A tryptophan on a helix near the C-terminus of HxsD, a His-Xaa-Ser system protein from Kosakonia, is the landmark of this site. Acidic residues share its helix, and loops and short strands lie alongside. The binder is a nanobody. Every structure and outcome here is a computed view of the interface, with no laboratory measurement behind it.

Target sequence: MNYINRISSNPWDYTLYQIIDGGFVLKVIFSEGVYKVDIERYFLFAADEIIKPLDAEYMKVLLESIRCDYARFQSQEITKESVSDWLCYCG

Starting nanobody: QVQLQESGGGLVQAGGSLRLSCVASGRTSGLNSTVWFRQAPGKERKFVAAIINGRIFSAESVKGRFTISRDNAKNTVHLQMNSLKPEDTAVYYCHSNDLEERKAYWGKGTQVTVSS

Structure prediction before any mutation:
Amino acid sequence: MNYINRISSNPWDYTLYQIIDGGFVLKVIFSEGVYKVDIERYFLFAADEIIKPLDAEYMKVLLESIRCDYARFQSQEITKESVSDWLCYCG
Amino acid sequence: QVQLQESGGGLVQAGGSLRLSCVASGRTSGLNSTVWFRQAPGKERKFVAAIINGRIFSAESVKGRFTISRDNAKNTVHLQMNSLKPEDTAVYYCHSNDLEERKAYWGKGTQVTVSS
Repeated sequence: MNYINRISSNPWDYTLYQIIDGGFVLKVIFSEGVYKVDIERYFLFAADEIIKPLDAEYMKVLLESIRCDYARFQSQEITKESVSDWLCYCG
Repeated sequence: QVQLQESGGGLVQAGGSLRLSCVASGRTSGLNSTVWFRQAPGKERKFVAAIINGRIFSAESVKGRFTISRDNAKNTVHLQMNSLKPEDTAVYYCHSNDLEERKAYWGKGTQVTVSS
């Protein structure tokens, strides 16, 4: 049983999870370098910080902001390992 | 290696307050987040609150009642729980991550019991 539900995604672009009784985790794909290595980064958002989570145009604008100004969102970045722990109830 | 230890749990009547602590020890310089989860008997762990590089996040069910803060000098994160309700009864766990080492850590939990 997961505490985080996948609620929208676009392959090779992003995945949005909603935390039960909480905000969101947003997985964003970044492509870097000459050979376009994909890097997954995860960001925690409060419930009121993503107001249209199912609106594709809204999400596109948010993703552009994250990719263009990563430093602004770094303060809310979490590890893939944390998200994996939250998705997998092992304790 | 990092070790997390929760403390401050106990039995309290509804409307009361408790202050939980999560103390980190070991190689703590890379830790950038602390998240509180809670697990009621027979239920899944649920998100409660987080502090990530000074930024605070809270579950809707605890907003206005619980406050999370960090004491950098003591490598300690606190969860101040006010206006407690019987539905807050759970084992409370702290969880931290280190972005550079790509590791995450759990504490062993502390029991909070709120009687009506």

Numbering runs sequentially along each chain and follows no antibody scheme. At the outset, the nanobody's Val35 and Phe37 rest on that tryptophan, Trp86. CDR2 covers the target's Leu44 to Ala46, while CDR3 follows its Glu77 to Thr79 loop onto the helix. Each trial modifies the working design, the best so far, and is compared with it.

The first trial is p.Phe57Trp in CDR2, where the phenylalanine lies against the target's Leu44, Phe45 and Ala46. The variant is predicted to outperform the starting design by a wide margin and becomes the working design. Tryptophan keeps that packing and hydrogen-bonds to the backbone of the target's Gly22. The indole probably suits this spot because it combines a broad nonpolar face with an NH donor.

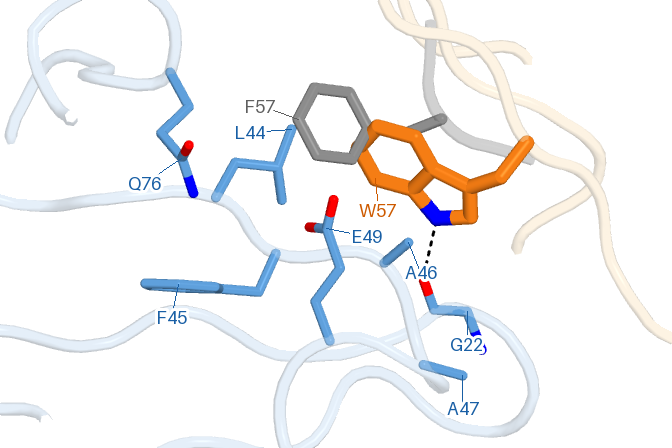
The p.Phe57Trp replacement near Gly22, Leu44, Phe45 and Ala46, with the old side chain gray, the new one orange and target residues blue. The close-ups each come from a single predicted structure, whose polar contacts are dashed; only those that persist from model to model count as bonds in the text.

Also in CDR2, p.Asn53Asp changes an asparagine that touches the target's Ser75 and hydrogen-bonds to its backbone. The replacement makes the nanobody bind about as well in the model and is not kept. Aspartate holds the contact without the hydrogen bond, which therefore seems dispensable.

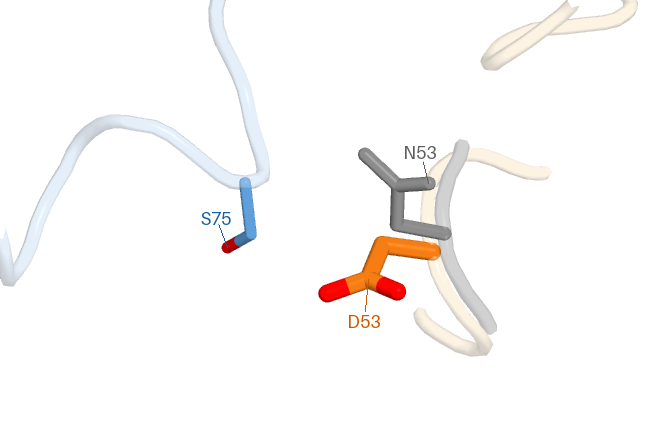
The p.Asn53Asp replacement beside the target's Ser75.

The p.Ser58Thr trial alters a CDR2 serine with no consistent target contact. For predicted binding, it is strongly detrimental. Threonine makes no lasting contact either, but the nanobody's Trp57 and Asn97 lose their hydrogen bonds to Gly22 and Thr79. A branched side chain may disturb how the binder sits.

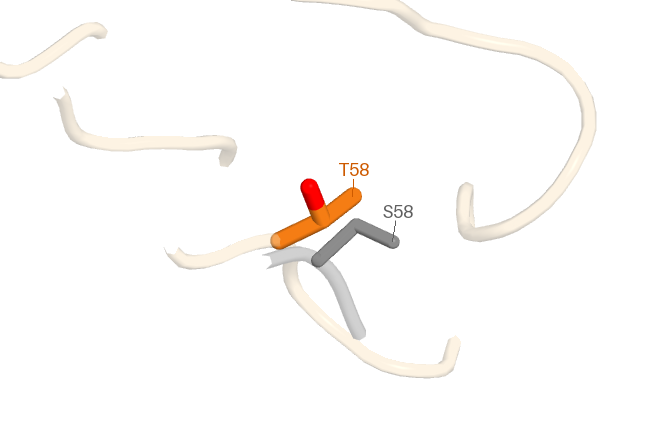
The p.Ser58Thr replacement, with no target residue close enough to draw.

Next, p.Trp57Leu accompanies p.Arg102His, replacing the indole bonded to the target's Gly22 and a CDR3 arginine that grazes Thr79 to Glu81. The computed result is much weaker binding. Leucine gives up Gly22 and Phe45, while histidine remains peripheral. Losing the indole is the likelier cause, though this trial cannot separate the two.

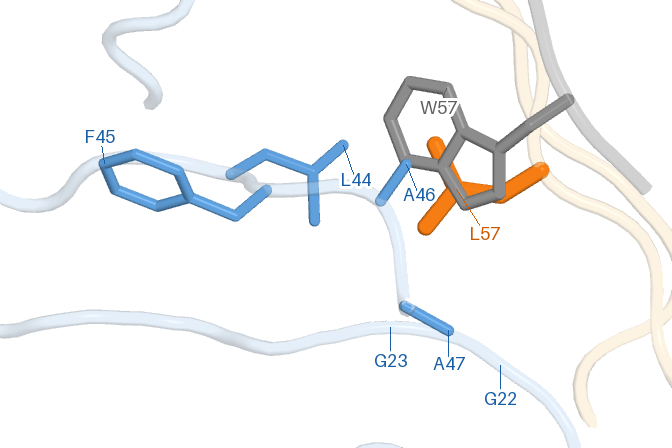
The p.Trp57Leu replacement near the target's Gly22, Leu44, Phe45 and Ala46.

In CDR3, p.Leu99Ile changes a leucine resting on the target's Glu77, Ile78 and Thr79. Its predicted binding is judged better, and it joins Trp57 in the working design. Isoleucine touches only Glu77 and Ile78, so the contacts do not explain the gain; its shape may simply fit the loop better.

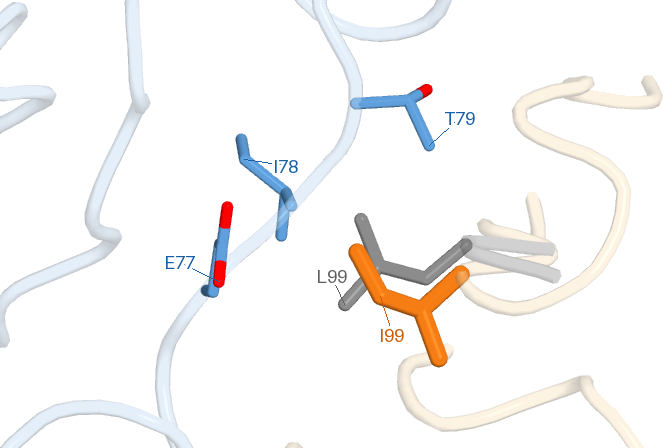
The p.Leu99Ile replacement beside the target's Glu77, Ile78 and Thr79.

The p.Asn97Asp trial concerns a CDR3 asparagine that packs against the target's Ile78 and Thr79 and hydrogen-bonds to Thr79 and Ser82. Following the replacement, modelled binding is essentially unaltered, and asparagine stays. Aspartate preserves the hydrogen bonds, suggesting that a small acceptor serves here whether charged or neutral.

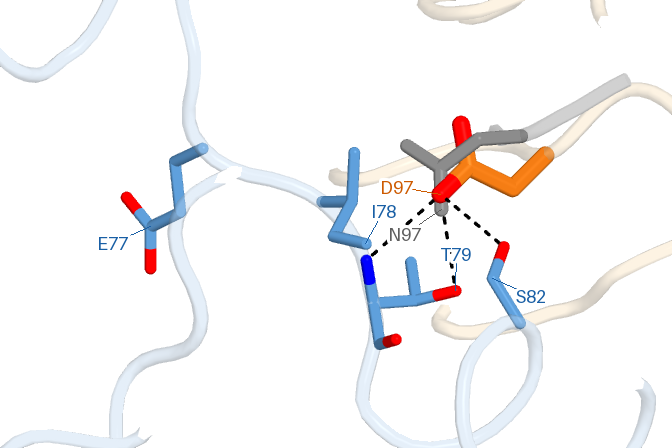
The p.Asn97Asp replacement near the target's Ile78, Thr79 and Ser82.

With p.Lys103Arg, the residue replaced is a CDR3 lysine that only brushes the target's Thr79 and Glu81. The variant's predicted binding parallels that of the working design, which stands. Arginine forms a salt bridge with Glu81, but the cost of shedding water may offset that attraction.

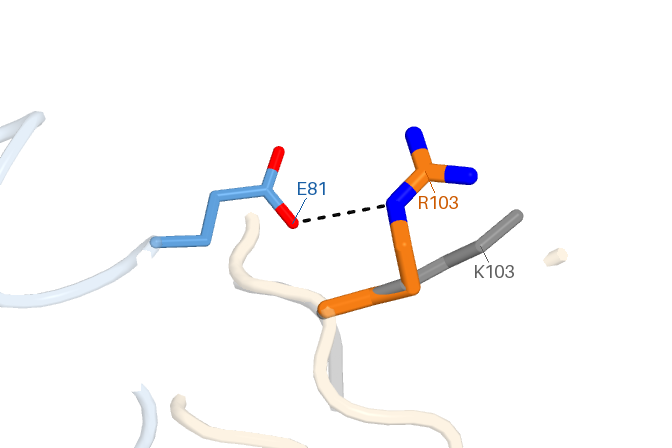
The p.Lys103Arg replacement beside the target's Glu81.

Now p.Ser58Thr is tried with Ile99 present, where the serine skims the target's Asp21. It makes the nanobody bind far worse in the prediction. Threonine again finds no stable partner, and the binder's Glu60 loses a backbone hydrogen bond to Asp21. Different contacts suffer this time, so the mechanism remains uncertain.

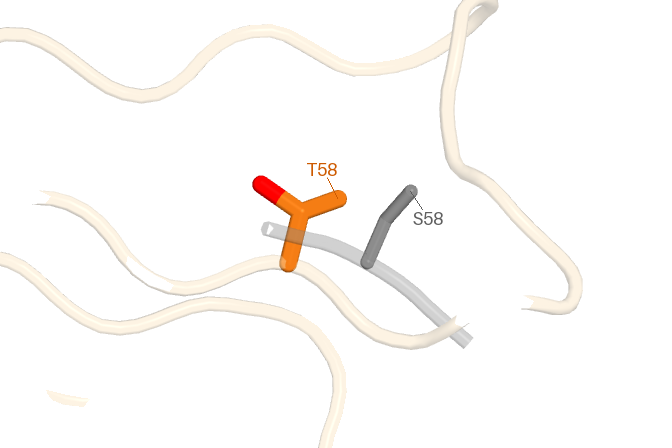
The p.Ser58Thr replacement, with no target residue within drawing range.

The next trial pairs p.Ser33His in CDR1 with p.Ser58Ile; these serines lightly touch the target's Ile78 and Asp21, respectively. For computed binding, the pair is highly detrimental. His33 packs against Ile78, Ile58 has no steady partner, and the binder's His95 loses hold of Asp85. Isoleucine branches at the beta carbon as threonine does, which makes it a suspect, but His33 may contribute.

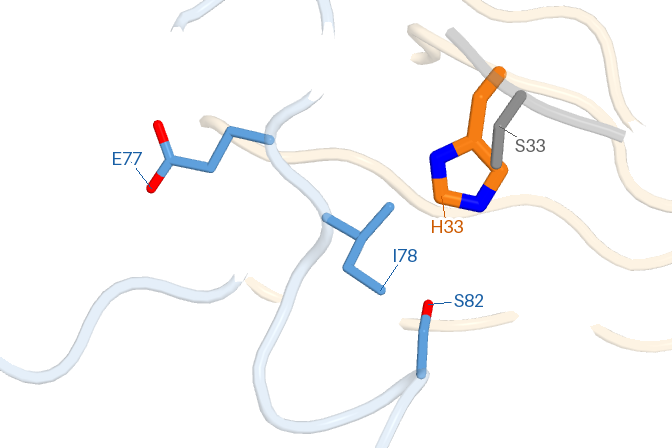
The p.Ser33His replacement near the target's Glu77, Ile78 and Ser82.

Also in CDR1, p.Asn32Tyr replaces an asparagine hydrogen-bonded to the backbone of the target's Glu77. The calculation gives much weaker binding. Tyrosine settles on no target residue, and the binder's Asn53 and Asn97 lose hydrogen bonds too. The ring is probably too large to take over the short amide's role.

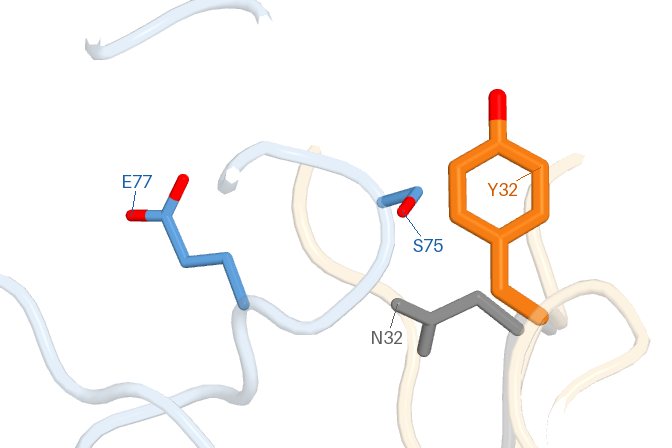
The p.Asn32Tyr replacement near the target's Ser75 and Glu77.

With p.Trp57Gln, a flexible amide replaces the indole that spans the target's Gly22 and Leu44 to Ala46. Its modelled binding is judged far worse. Glutamine touches Leu44 and Ala46 and hydrogen-bonds to the Phe45 backbone, but misses Gly22. A polar group without the ring appears insufficient.

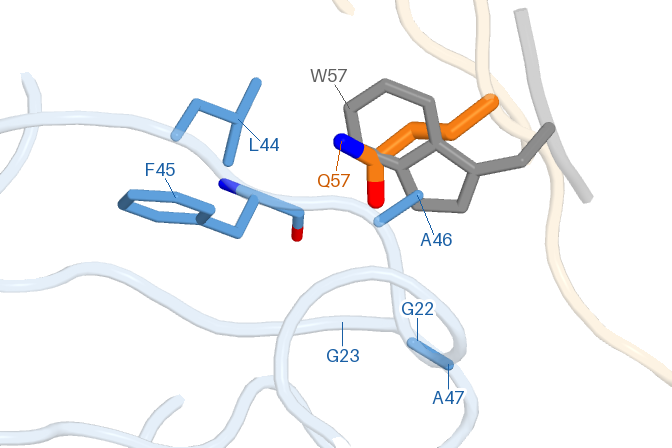
The p.Trp57Gln replacement near the target's Gly22, Leu44, Phe45 and Ala46.

Then p.Asn53Asp is combined with p.Ala104Gly, changing the asparagine bonded to the target's Ser75 and a CDR3 alanine resting on Glu81 and Ser82. Following these replacements, predicted binding is enhanced, and both enter the working design. Asp53 still touches Ser75, and Gly104 makes a backbone hydrogen bond to Glu81. Framework residues Phe37 and Glu44 reach the target's Cys90, while Arg45 pairs backbone to backbone with Tyr89. Removing the methyl may let the helix settle closer. Asp53 was neutral earlier, which points toward glycine, although glycine is not tested alone.

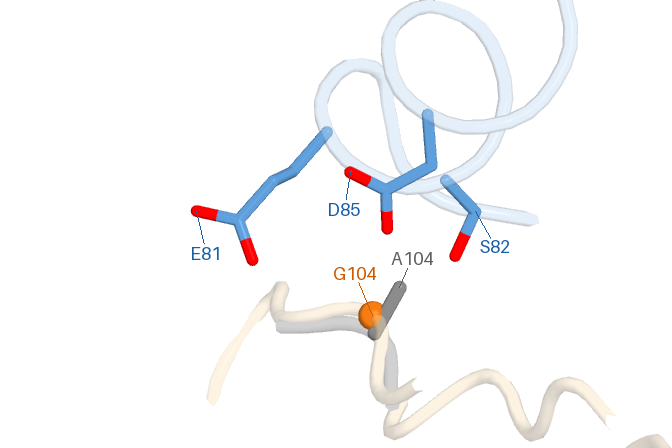
The p.Ala104Gly replacement beside the target's Glu81, Ser82 and Asp85.

The p.Ile99Lys and p.Gly104Ser trial changes the isoleucine on the target's Glu77 and Ile78 and the glycine bonded to Glu81. The variant is predicted to underperform the working design. Lysine trades that packing for a hydrogen bond to the Gln74 backbone. Serine keeps the Glu81 bond and adds one to Asp85, but the framework loses Cys90. The new polar contacts apparently fail to repay the lost packing, and either replacement could be responsible.

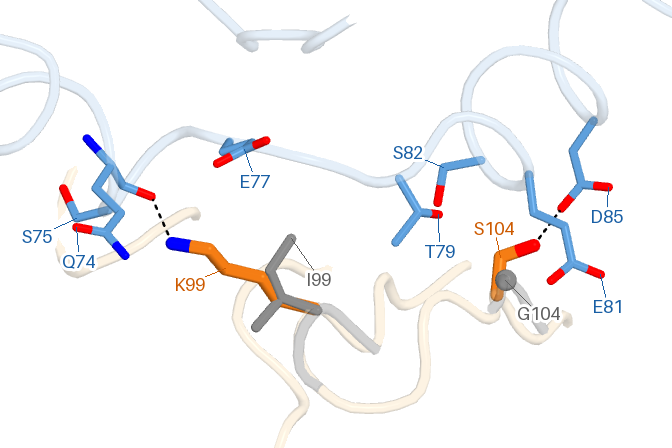
The p.Gly104Ser and p.Ile99Lys replacements near the target's Gln74, Glu77, Glu81 and Asp85.

On its own, p.Ile99His replaces the same isoleucine against the target's Glu77 and Ile78. It makes the nanobody bind far worse in the model. Histidine leaves both residues and only grazes Thr79, suggesting that this loop prefers a compact aliphatic partner to a polar ring.

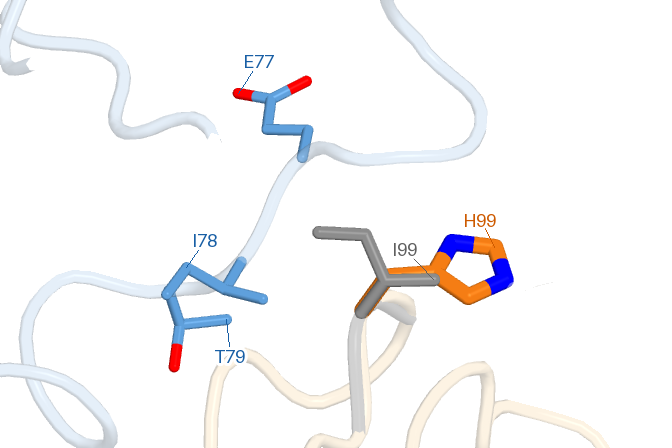
The p.Ile99His replacement near the target's Glu77, Ile78 and Thr79.

The p.Trp57Phe trial puts the starting residue in place of the indole on the target's Gly22 and Leu44 to Ala46. For predicted binding, it is strongly detrimental. Phenylalanine retains Phe45 and Ala46 but loses Leu44 and cannot donate the hydrogen bond to Gly22. Aromatic character alone seems inadequate.

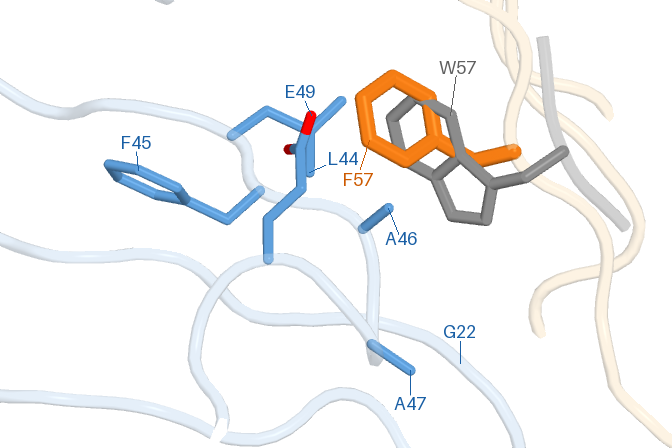
The p.Trp57Phe replacement near the target's Gly22, Leu44, Phe45 and Ala46.

In CDR3, p.His95Tyr comes with p.Asn97Thr. The histidine touches the target's Ser82 and hydrogen-bonds to Asp85 and Trp86, while the asparagine bonds to Thr79 and Ser82. Computed binding is much weaker. The model cannot place this variant reliably, so no new contacts can be read. A longer ring and a branched alcohol may disrupt the polar network, but their shares are unknown.

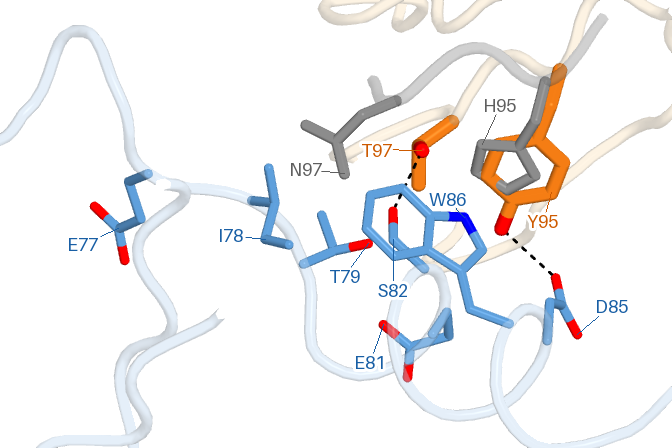
The p.His95Tyr and p.Asn97Thr replacements near the target's Thr79, Ser82, Asp85 and Trp86.

The p.Ile52Trp and p.Gly104Leu trial enlarges a CDR2 isoleucine lying against the target's Leu44 and Gln76, along with the glycine at Glu81. Its predicted binding is judged far worse. Again no trustworthy arrangement emerges. Crowding at either position is plausible but unproven.

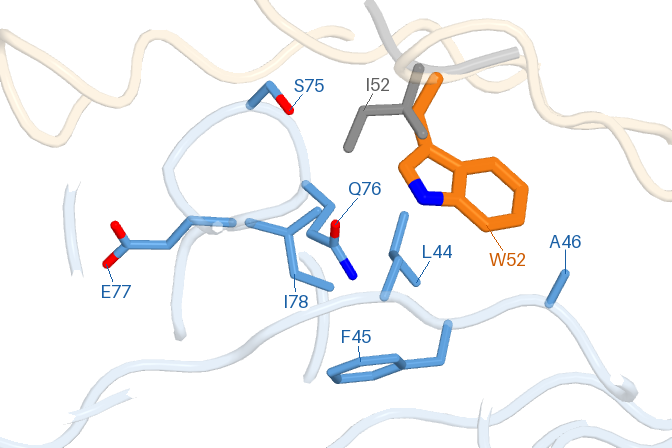
The p.Ile52Trp replacement near the target's Leu44, Gln76 and Ile78.

With p.Trp57Ile, an aliphatic side chain replaces the indole that bonds to the target's Gly22 and covers Leu44 to Ala46. Following the replacement, modelled binding is greatly reduced. Isoleucine touches that whole stretch but lacks the Gly22 bond. Together with the other variants here, this suggests that the site rewards the indole's breadth and donor in combination.

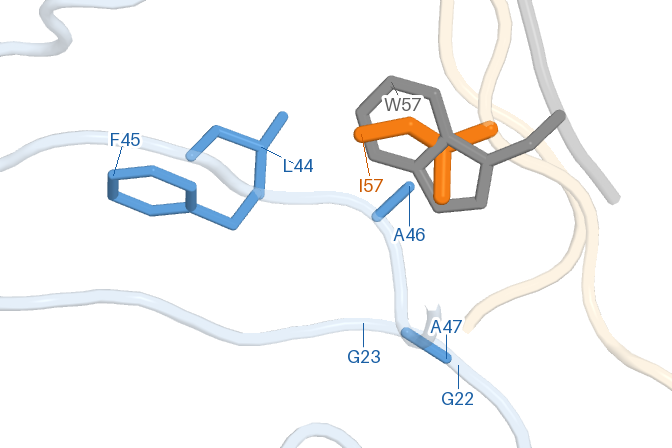
The p.Trp57Ile replacement near the target's Gly22, Leu44, Phe45 and Ala46.

The best design overall carries p.Asn53Asp, p.Phe57Trp, p.Leu99Ile and p.Ala104Gly. It is predicted to bind far better than the starting nanobody, and its interface is modelled with confidence.

Final nanobody: QVQLQESGGGLVQAGGSLRLSCVASGRTSGLNSTVWFRQAPGKERKFVAAIIDGRIWSAESVKGRFTISRDNAKNTVHLQMNSLKPEDTAVYYCHSNDIEERKGYWGKGTQVTVSS

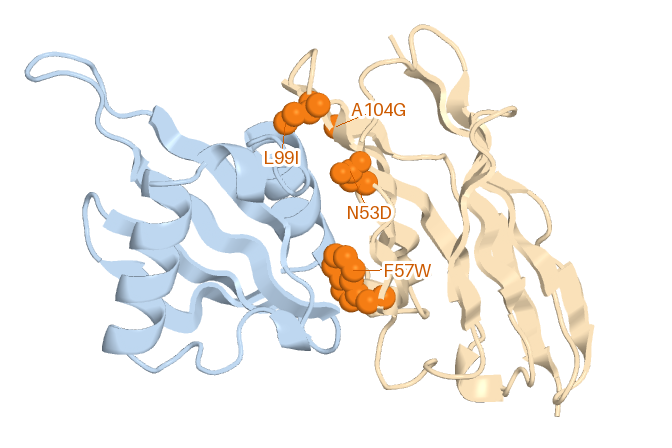
The final complex, with the target pale blue, the binder pale orange and side chains that differ from the start as orange spheres.

For this target, the predictions favor tryptophan at binder position 57, covering Leu44 to Ala46 and bonding to the Gly22 backbone. Along the target's Glu77 to Ser82 stretch, they favor isoleucine at 99, asparagine at 32, asparagine or aspartate at 97, and probably glycine at 104. The binder's His95 bonds to Asp85 and Trp86, with Val35, Phe37 and Trp106 packed around Trp86, though none of these is varied alone. Position 53 accepts asparagine or aspartate, and 103 lysine or arginine.

The predictions argue against smaller side chains at 57, polar ones at 99, a large ring at 32 and, less certainly, bulk at 52 or 104. They also favor keeping serine at 58, where beta-branched replacements accompany large predicted losses even though the position hardly meets the target.